# Mutating an antibody Fv against a HicA family toxin

The site poses a problem of mixed chemistry: exposed strands place basic and acidic side chains among hydrophobic ones, with a helix alongside. A binder has to cover the nonpolar surface without stranding the charges. The target is a type II toxin-antitoxin system HicA family toxin from a Verrucomicrobiota bacterium, possibly one domain of it. All structures and outcomes here are computed, and none is measured.

Target: MRTLPEISGNALVTCLCRHWDYHLIKQIGHHVRLETVNPRFQRLTIPVREKVTVELLMLILKSVAAHKRVEINQLLETL

Starting Fv: VH: EVQLQESGPSLVKPSQTLSLTCSVTGDSVTNNYWNWIRKFPGNKLEYMGYIDPLGDTNYNPSLESRISITRDTSKNQYYLQLNSVTTEDTATYFCARSILMRKLDYWGQGTTLTVSS VL: QAVVTQESALTTSPGETVTLTCRSSTGAFGIYLTANWVQEKPDHLFTGLIGGTTKRIPGVPARFSGSLIGDKAALTITGAQTEDEAIYFCALSYNGLFVFGGGTKLTVL

Numbering is sequential along each chain. Binder residues are labelled VH or VL, and unlabelled residues belong to the target. Each design is compared with the parent, the best design so far.

## Design 1: VH Pro53His and VL Gly96Arg

Incorporating VH Pro53His and VL Gly96Arg is predicted to reduce affinity sharply. In the parent, VH Pro53 rests against Phe41, and VL Gly96 forms a backbone-to-backbone hydrogen bond with Ile25. The mutant cannot be placed reliably, so its contacts are unknown. Arginine may crowd this close approach, or losing proline may loosen CDR-H2. The parent stays.

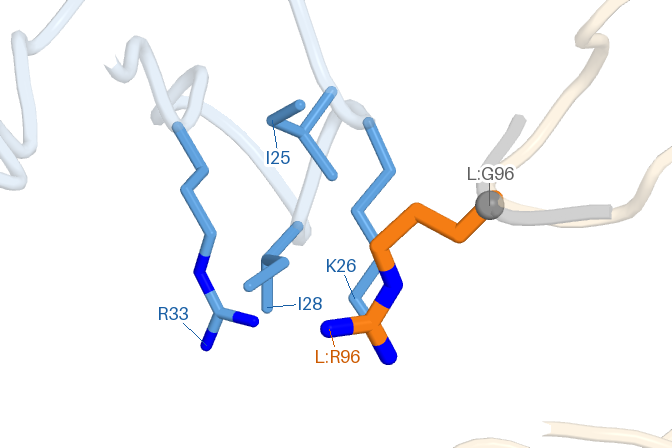
VL Gly96Arg overlaid on the parent's pose near Ile25, Lys26, Ile28 and Arg33, with the old side chain gray, the new one orange and target residues blue. Dashes in these pictures mark polar contacts in a single prediction; the text goes by what most predictions agree on, which may be fewer bonds.

## Design 2: VH Gly55Ala and VL Tyr32Phe

Here VH Gly55Ala with VL Tyr32Phe raises predicted binding. The CDR-L1 ring gives up its hydrogen bond to Thr14 but keeps Leu24 and now lies against Val13, Thr14 and Cys17, a largely nonpolar helical patch that plausibly suits phenylalanine. VH 55 has no lasting contact either way, though nearby VH Asp52 and VH Asp56 gain salt bridges to Arg33. Both mutations carry forward.

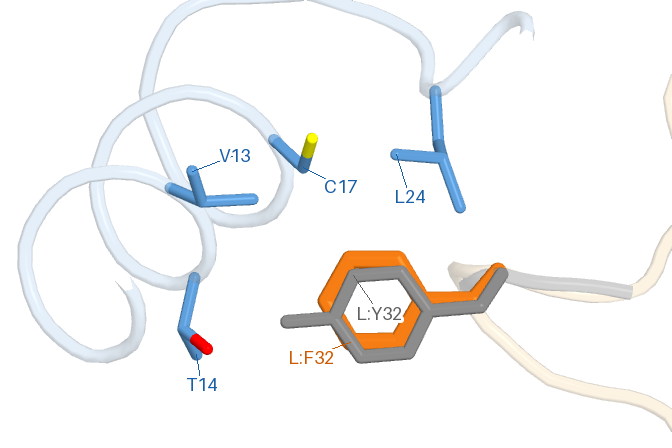
VL Tyr32Phe with Val13, Thr14, Cys17 and Leu24.

## Design 3: VH Asp52Glu and VH Leu54Phe

Following VH Asp52Glu and VH Leu54Phe, the Fv is expected to bind less tightly. The longer CDR-H2 acid keeps Arg43 and no longer sits close to the like-charged Glu35, but loses its salt bridge to Arg33. VH Phe54 covers Phe41 and Arg43 as leucine does. Carboxylate placement may therefore matter as well as charge. Neither mutation is kept.

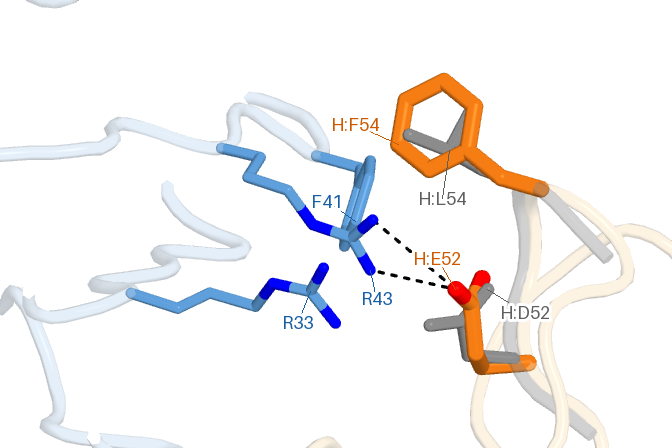
VH Asp52Glu and VH Leu54Phe with Arg33, Phe41 and Arg43.

## Design 4: VH Leu54Ile and VL Phe32Val

Incorporating VH Leu54Ile and VL Phe32Val lowers modelled affinity. VH Ile54 retains Arg43 but loses Phe41, while VL Val32 reaches only Leu24, leaving Val13, Thr14 and Cys17. The bridge from VH Asp52 to Arg33 also goes. Both replacements are hydrophobic, but their beta-branched shapes seem to lack the necessary reach. The parent stands.

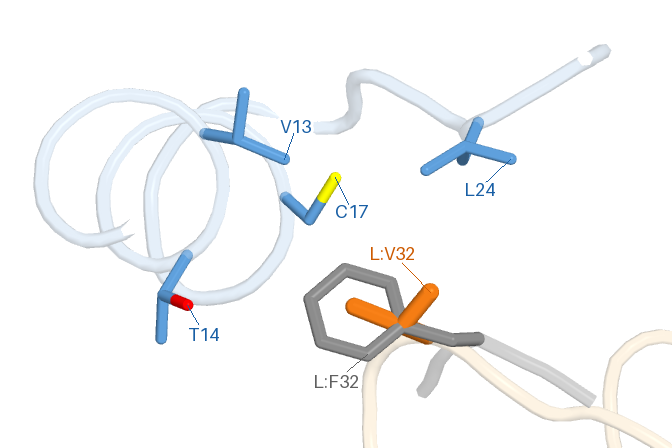
VL Phe32Val beside Val13, Thr14, Cys17 and Leu24.

## Design 5: VH Tyr50Arg and VH Met101Glu

Here VH Tyr50Arg with VH Met101Glu greatly lowers predicted binding. VH Tyr50 skims Ile25, Lys26 and Arg33, whereas arginine skims only Ile25. In CDR-H3, VH Glu101 still meets Ile25, setting a charge against a hydrocarbon side chain. VH Asp52 loses Arg33, and VH Asn58 loses Lys26. Repulsion from the basic residues and the cost of burying an acid could both contribute. Both mutations are dropped.

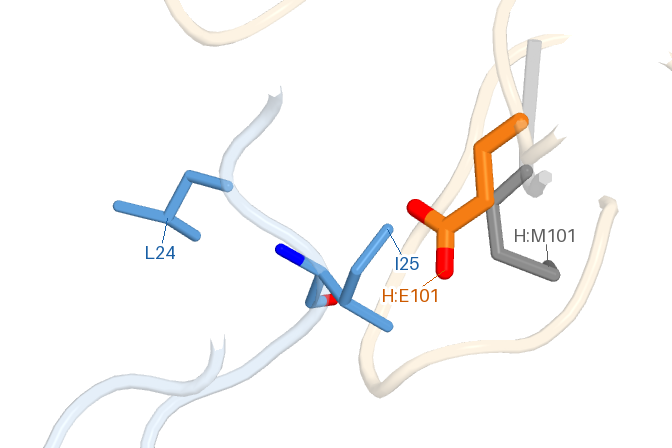
VH Met101Glu with Leu24 and Ile25.

## Design 6: VH Tyr33Phe and VH Leu100Tyr

Following VH Tyr33Phe and VH Leu100Tyr, the Fv is predicted to bind far less tightly. In the parent, VH Tyr33 of CDR-H1 hydrogen-bonds to Glu35, and VH Leu100 of CDR-H3 nestles among His23, Glu35, Thr36, Val37 and Phe41. No dependable binding arrangement emerges for the mutant. The missing hydroxyl or the bulkier ring could be responsible. The parent remains.

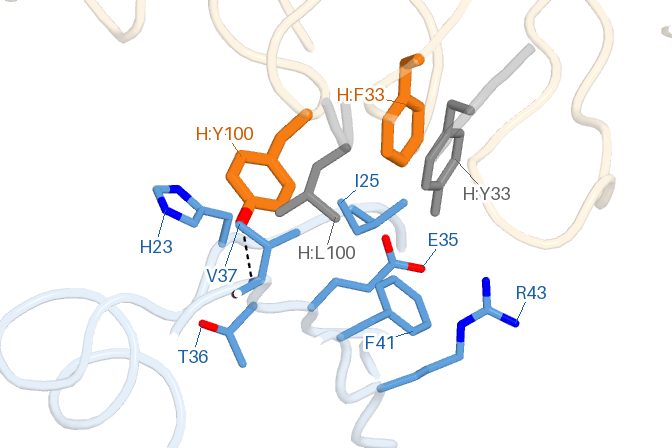
VH Leu100Tyr and VH Tyr33Phe with His23, Ile25, Glu35, Thr36, Val37, Phe41 and Arg43.

## Design 7: VH Leu54Phe and VH Thr57Tyr

Incorporating VH Leu54Phe and VH Thr57Tyr leaves predicted affinity about the same. VH 54 still contacts Phe41 and Arg43, and VH 57 only brushes Lys26 as either residue. The rings find no new partners. Phenylalanine thus appears tolerated at VH 54, which points toward VH Asp52Glu as the cost in design 3. The parent is retained.

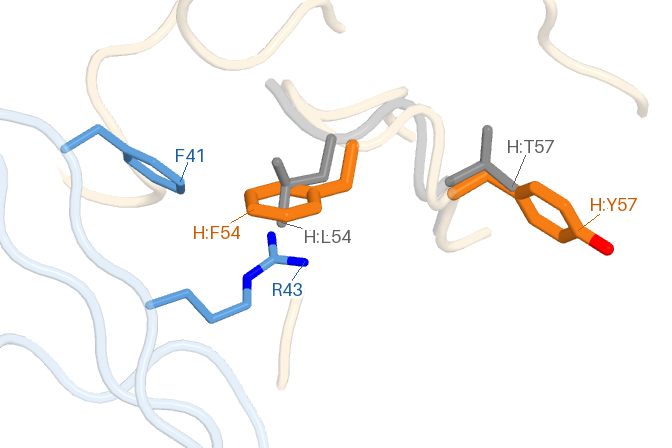
VH Leu54Phe and VH Thr57Tyr with Phe41 and Arg43.

## Design 8: VH Asn58Asp and VL Leu97Gln

Here VH Asn58Asp with VL Leu97Gln raises computed binding. At VH 58 in CDR-H2, a hydrogen bond to Lys26 becomes a salt bridge, adding charge attraction with little change of shape. This is a likely source of the gain, although VL 97, off the target before and after, may act indirectly. VL Ile31 takes over Cys17 from VL Phe32, and VL Asn95 gains a hydrogen bond to the Gln27 backbone. This design becomes the parent.

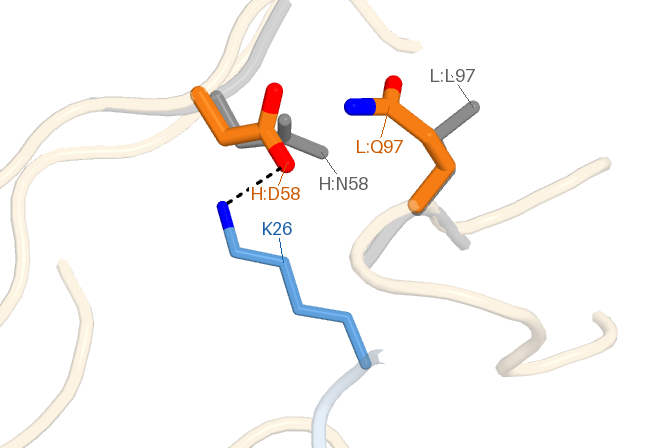
VH Asn58Asp and VL Leu97Gln with Lys26.

## Design 9: VH Tyr33Phe and VH Tyr50Trp

Following VH Tyr33Phe and VH Tyr50Trp, modelled binding is much weaker. VH Phe33 stays against Glu35 but cannot hydrogen-bond to it, and VH Trp50 grazes only Arg33. VH Asp56 loses Arg33, VL Asn95 loses Gln27, and Cys17 returns to VL Phe32. Depriving a covered carboxylate of its donor is plausibly costly, though the larger indole may also disturb the fit. Neither mutation is kept.

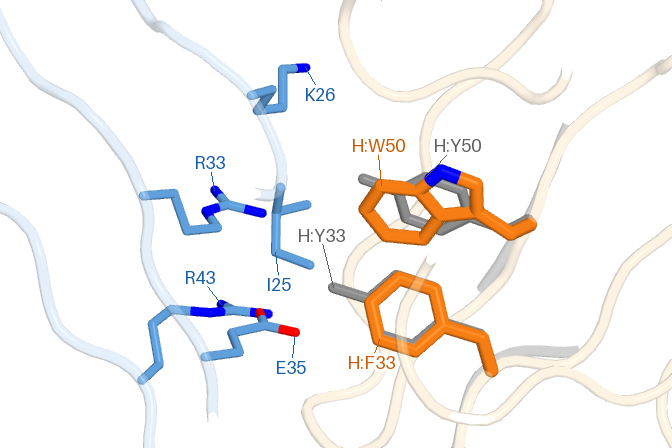
VH Tyr33Phe and VH Tyr50Trp with Ile25, Lys26, Arg33, Glu35 and Arg43.

## Design 10: VH Leu54Phe and VH Arg102Lys

Incorporating VH Leu54Phe and VH Arg102Lys is expected to reduce affinity. VH Phe54 again preserves the leucine's contacts. In CDR-H3, VH Lys102 remains against His23 but lacks arginine's hydrogen bond to it. VL Phe32 picks up Thr14 and Cys17, while VL Ile31 loses Cys17. Given design 7, the lysine is the likelier liability. The parent stands.

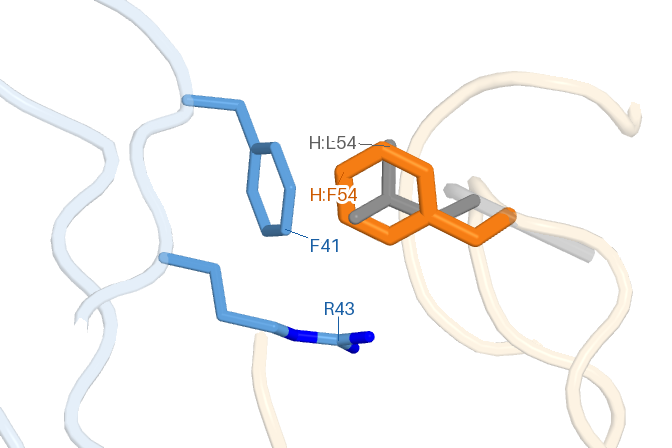
VH Leu54Phe beside Phe41 and Arg43.

## Design 11: VH Tyr50Phe and VH Leu100Tyr

Here VH Tyr50Phe with VH Leu100Tyr lowers predicted binding steeply. VH Phe50 loses tyrosine's light contacts. VH Tyr100 gains a hydrogen bond to the Val37 backbone but leaves Phe41, while VH Met101 loses Ile25 and VH Arg102 loses His23. The larger ring may displace CDR-H3, costing more than the new bond returns. Both mutations are dropped.

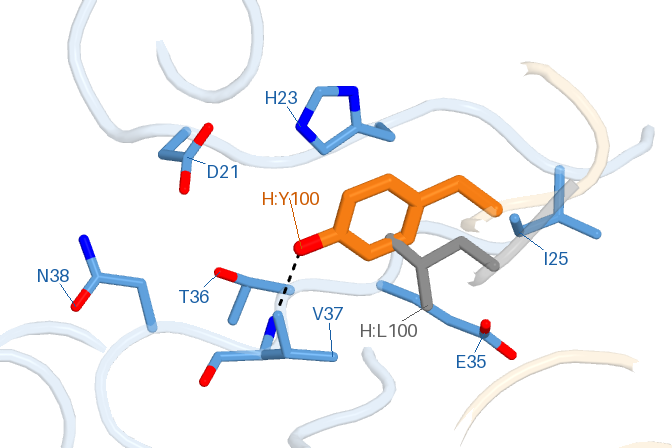
VH Leu100Tyr with Asp21, His23, Ile25, Glu35, Thr36, Val37 and Asn38.

## Design 12: VH Asp52Asn and VH Asp56Ser

Following VH Asp52Asn and VH Asp56Ser, the Fv is predicted to bind less tightly. The aspartates' salt bridges to Arg33 and Arg43 give way to glancing contacts, and VL Asn95 loses Gln27. VL Phe32 gains Thr14 and takes Cys17 from VL Ile31. Neutralizing VH 52 removes its repulsion with Glu35, but attraction to the arginines apparently matters more. The parent remains.

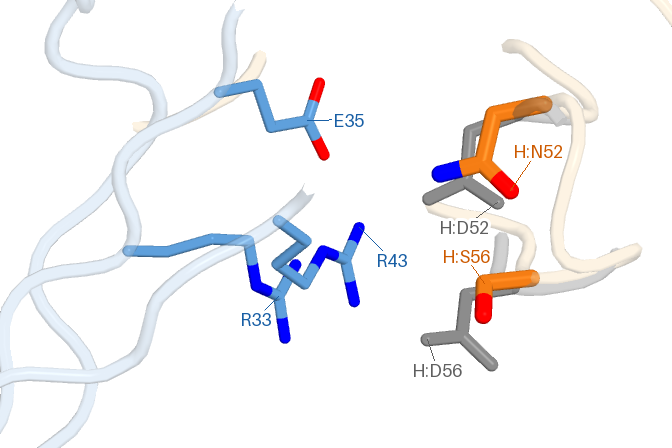
VH Asp52Asn and VH Asp56Ser with Arg33, Glu35 and Arg43.

## Design 13: VH Lys103Ile and VL Thr34Val

Incorporating VH Lys103Ile and VL Thr34Val is predicted to boost affinity. Neither position, in CDR-H3 and CDR-L1 respectively, holds a persistent target contact before or after. VL Ile31 shifts from Cys17 to Arg18, and VL Phe32 gains Thr14 and Cys17. The more hydrophobic residues may support the loops from behind, but the contacts do not establish a cause. Both mutations carry forward.

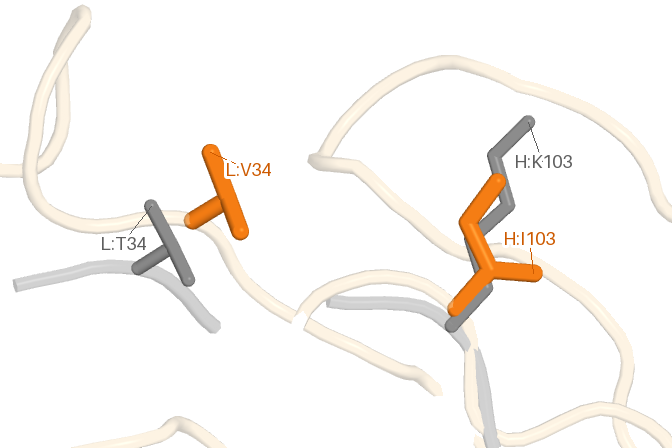
VH Lys103Ile and VL Thr34Val, with no target residue near enough to draw.

## Design 14: VH Asp56Ser and VH Arg102Lys

Here VH Asp56Ser with VH Arg102Lys lowers modelled binding. Serine forfeits the salt bridges to Arg33 and Arg43 and only brushes the latter. VH Lys102 keeps its hydrogen bond to His23 this time, so lysine can make that interaction. The missing negative charge is the more evident explanation. Neither mutation is kept.

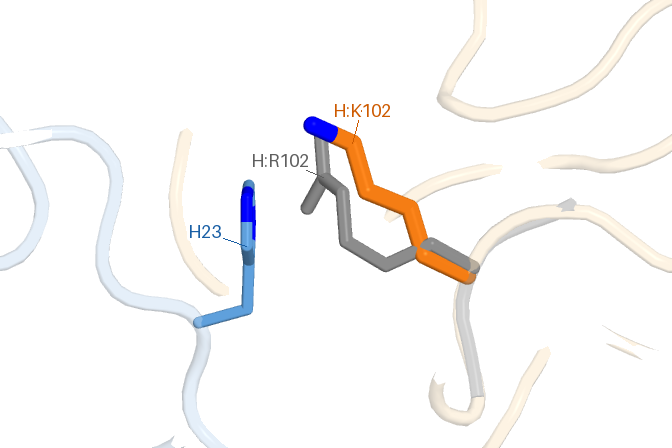
VH Arg102Lys beside His23.

## Design 15: VH Arg102Lys and VL Phe32Asp

Following VH Arg102Lys and VL Phe32Asp, predicted binding is far weaker. VH Lys102 touches His23 without a hydrogen bond, and VL Asp32 abandons Thr14, Cys17 and Leu24. VH Met101 loses Ile25 and VL Ile31 loses Arg18, although VH Asp52 regains Arg33. Other designs with this lysine suffer less, suggesting that a short acid is a poor match for the nonpolar patch. The parent stands.

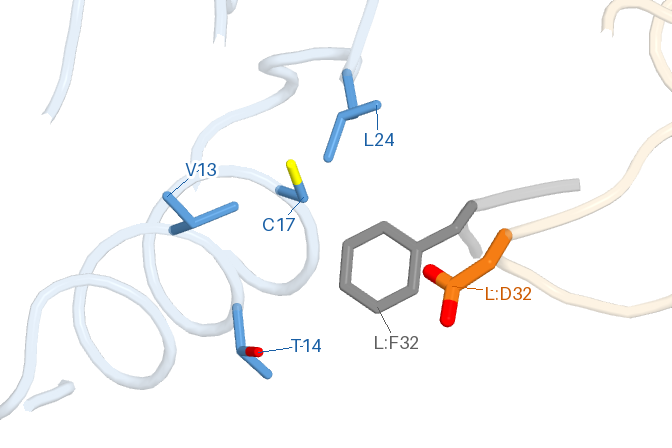
VL Phe32Asp with Val13, Thr14, Cys17 and Leu24.

## Design 16: VH Asp58Ser and VL Phe32Gly

Incorporating VH Asp58Ser and VL Phe32Gly greatly reduces computed affinity. The salt bridge to Lys26 becomes a hydrogen bond, and glycine has no side chain to offer Thr14, Cys17 or Leu24. VH Leu100 also loses Thr36. VL Ile31 gains Cys17 and VH Asp52 gains Arg33, but these apparently cannot offset the lost ring and charge. Both mutations are dropped.

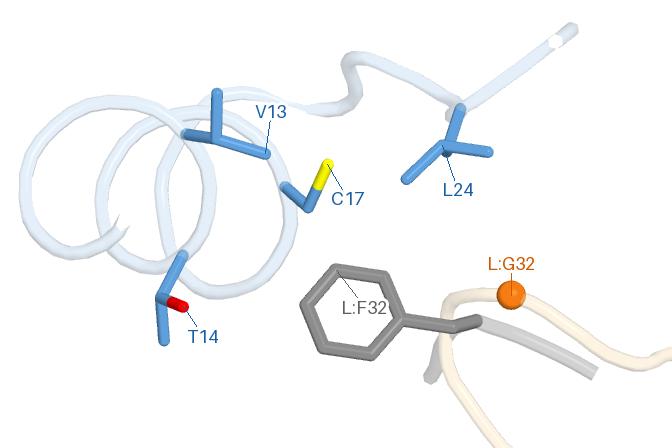
VL Phe32Gly near Val13, Thr14, Cys17 and Leu24.

## Design 17: VL Ile31Thr and VL Asn95His

Here VL Ile31Thr with VL Asn95His sharply lowers predicted binding. VL Thr31 keeps Arg18 and adds Cys17. In CDR-L3, VL Asn95 lightly meets Ile25, Lys26 and Gln27, whereas histidine meets only Lys26. These modest changes do not explain so large a drop. The parent is retained.

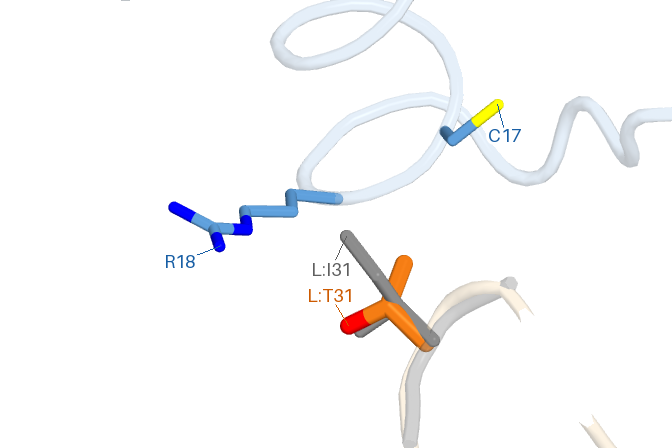
VL Ile31Thr with Cys17 and Arg18.

## What this target wants from a binder

Design 13 is the best overall, with a confidently modelled interface and far better predicted binding than the start. It carries VH Gly55Ala, VH Asn58Asp, VH Lys103Ile, VL Tyr32Phe, VL Thr34Val and VL Leu97Gln.

Final Fv: VH: EVQLQESGPSLVKPSQTLSLTCSVTGDSVTNNYWNWIRKFPGNKLEYMGYIDPLADTDYNPSLESRISITRDTSKNQYYLQLNSVTTEDTATYFCARSILMRILDYWGQGTTLTVSS VL: QAVVTQESALTTSPGETVTLTCRSSTGAFGIFLVANWVQEKPDHLFTGLIGGTTKRIPGVPARFSGSLIGDKAALTITGAQTEDEAIYFCALSYNGQFVFGGGTKLTVL

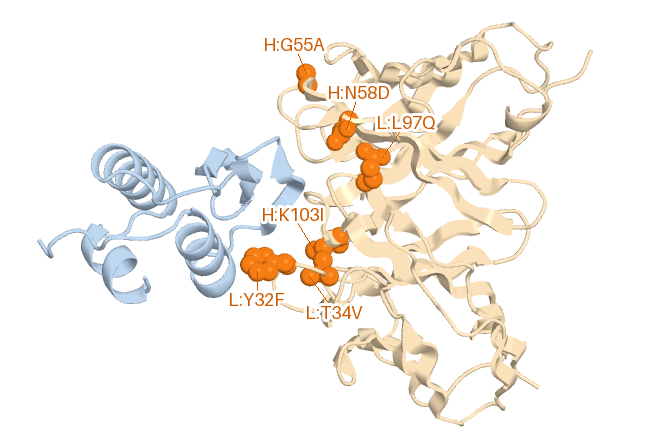
The final complex, with the target pale blue, the binder pale orange and side chains that differ from the start as orange spheres.

Because mutations come in pairs, preferences at single positions are inferences. The predictions favor an acidic CDR-H2, with VH Asp52 facing Arg43, VH Asp56 bridging Arg33 and Arg43, and VH Asp58 pairing with Lys26. They favor hydrogen-bond donors at VH Tyr33 for Glu35 and VH Arg102 for His23.

Around these, they favor nonpolar side chains of the right shape: VL Phe32 against Thr14, Cys17 and Leu24, VH Leu100 among His23, Val37 and Phe41, VH Met101 on Ile25, and leucine or phenylalanine at VH 54. VH Pro53 and VH Ile99 complete the cover over Phe41 and Val37, while VL Gly96 pairs with the strand backbone.

The predictions argue against neutralizing the aspartates, shrinking VL 32, placing acids on nonpolar patches, or adding bulk at VH 100 or VL 96. VH Tyr50, VL Ile31 and VL Asn95 also warrant caution: their contacts are limited, yet every design that replaces one is predicted to bind much more weakly.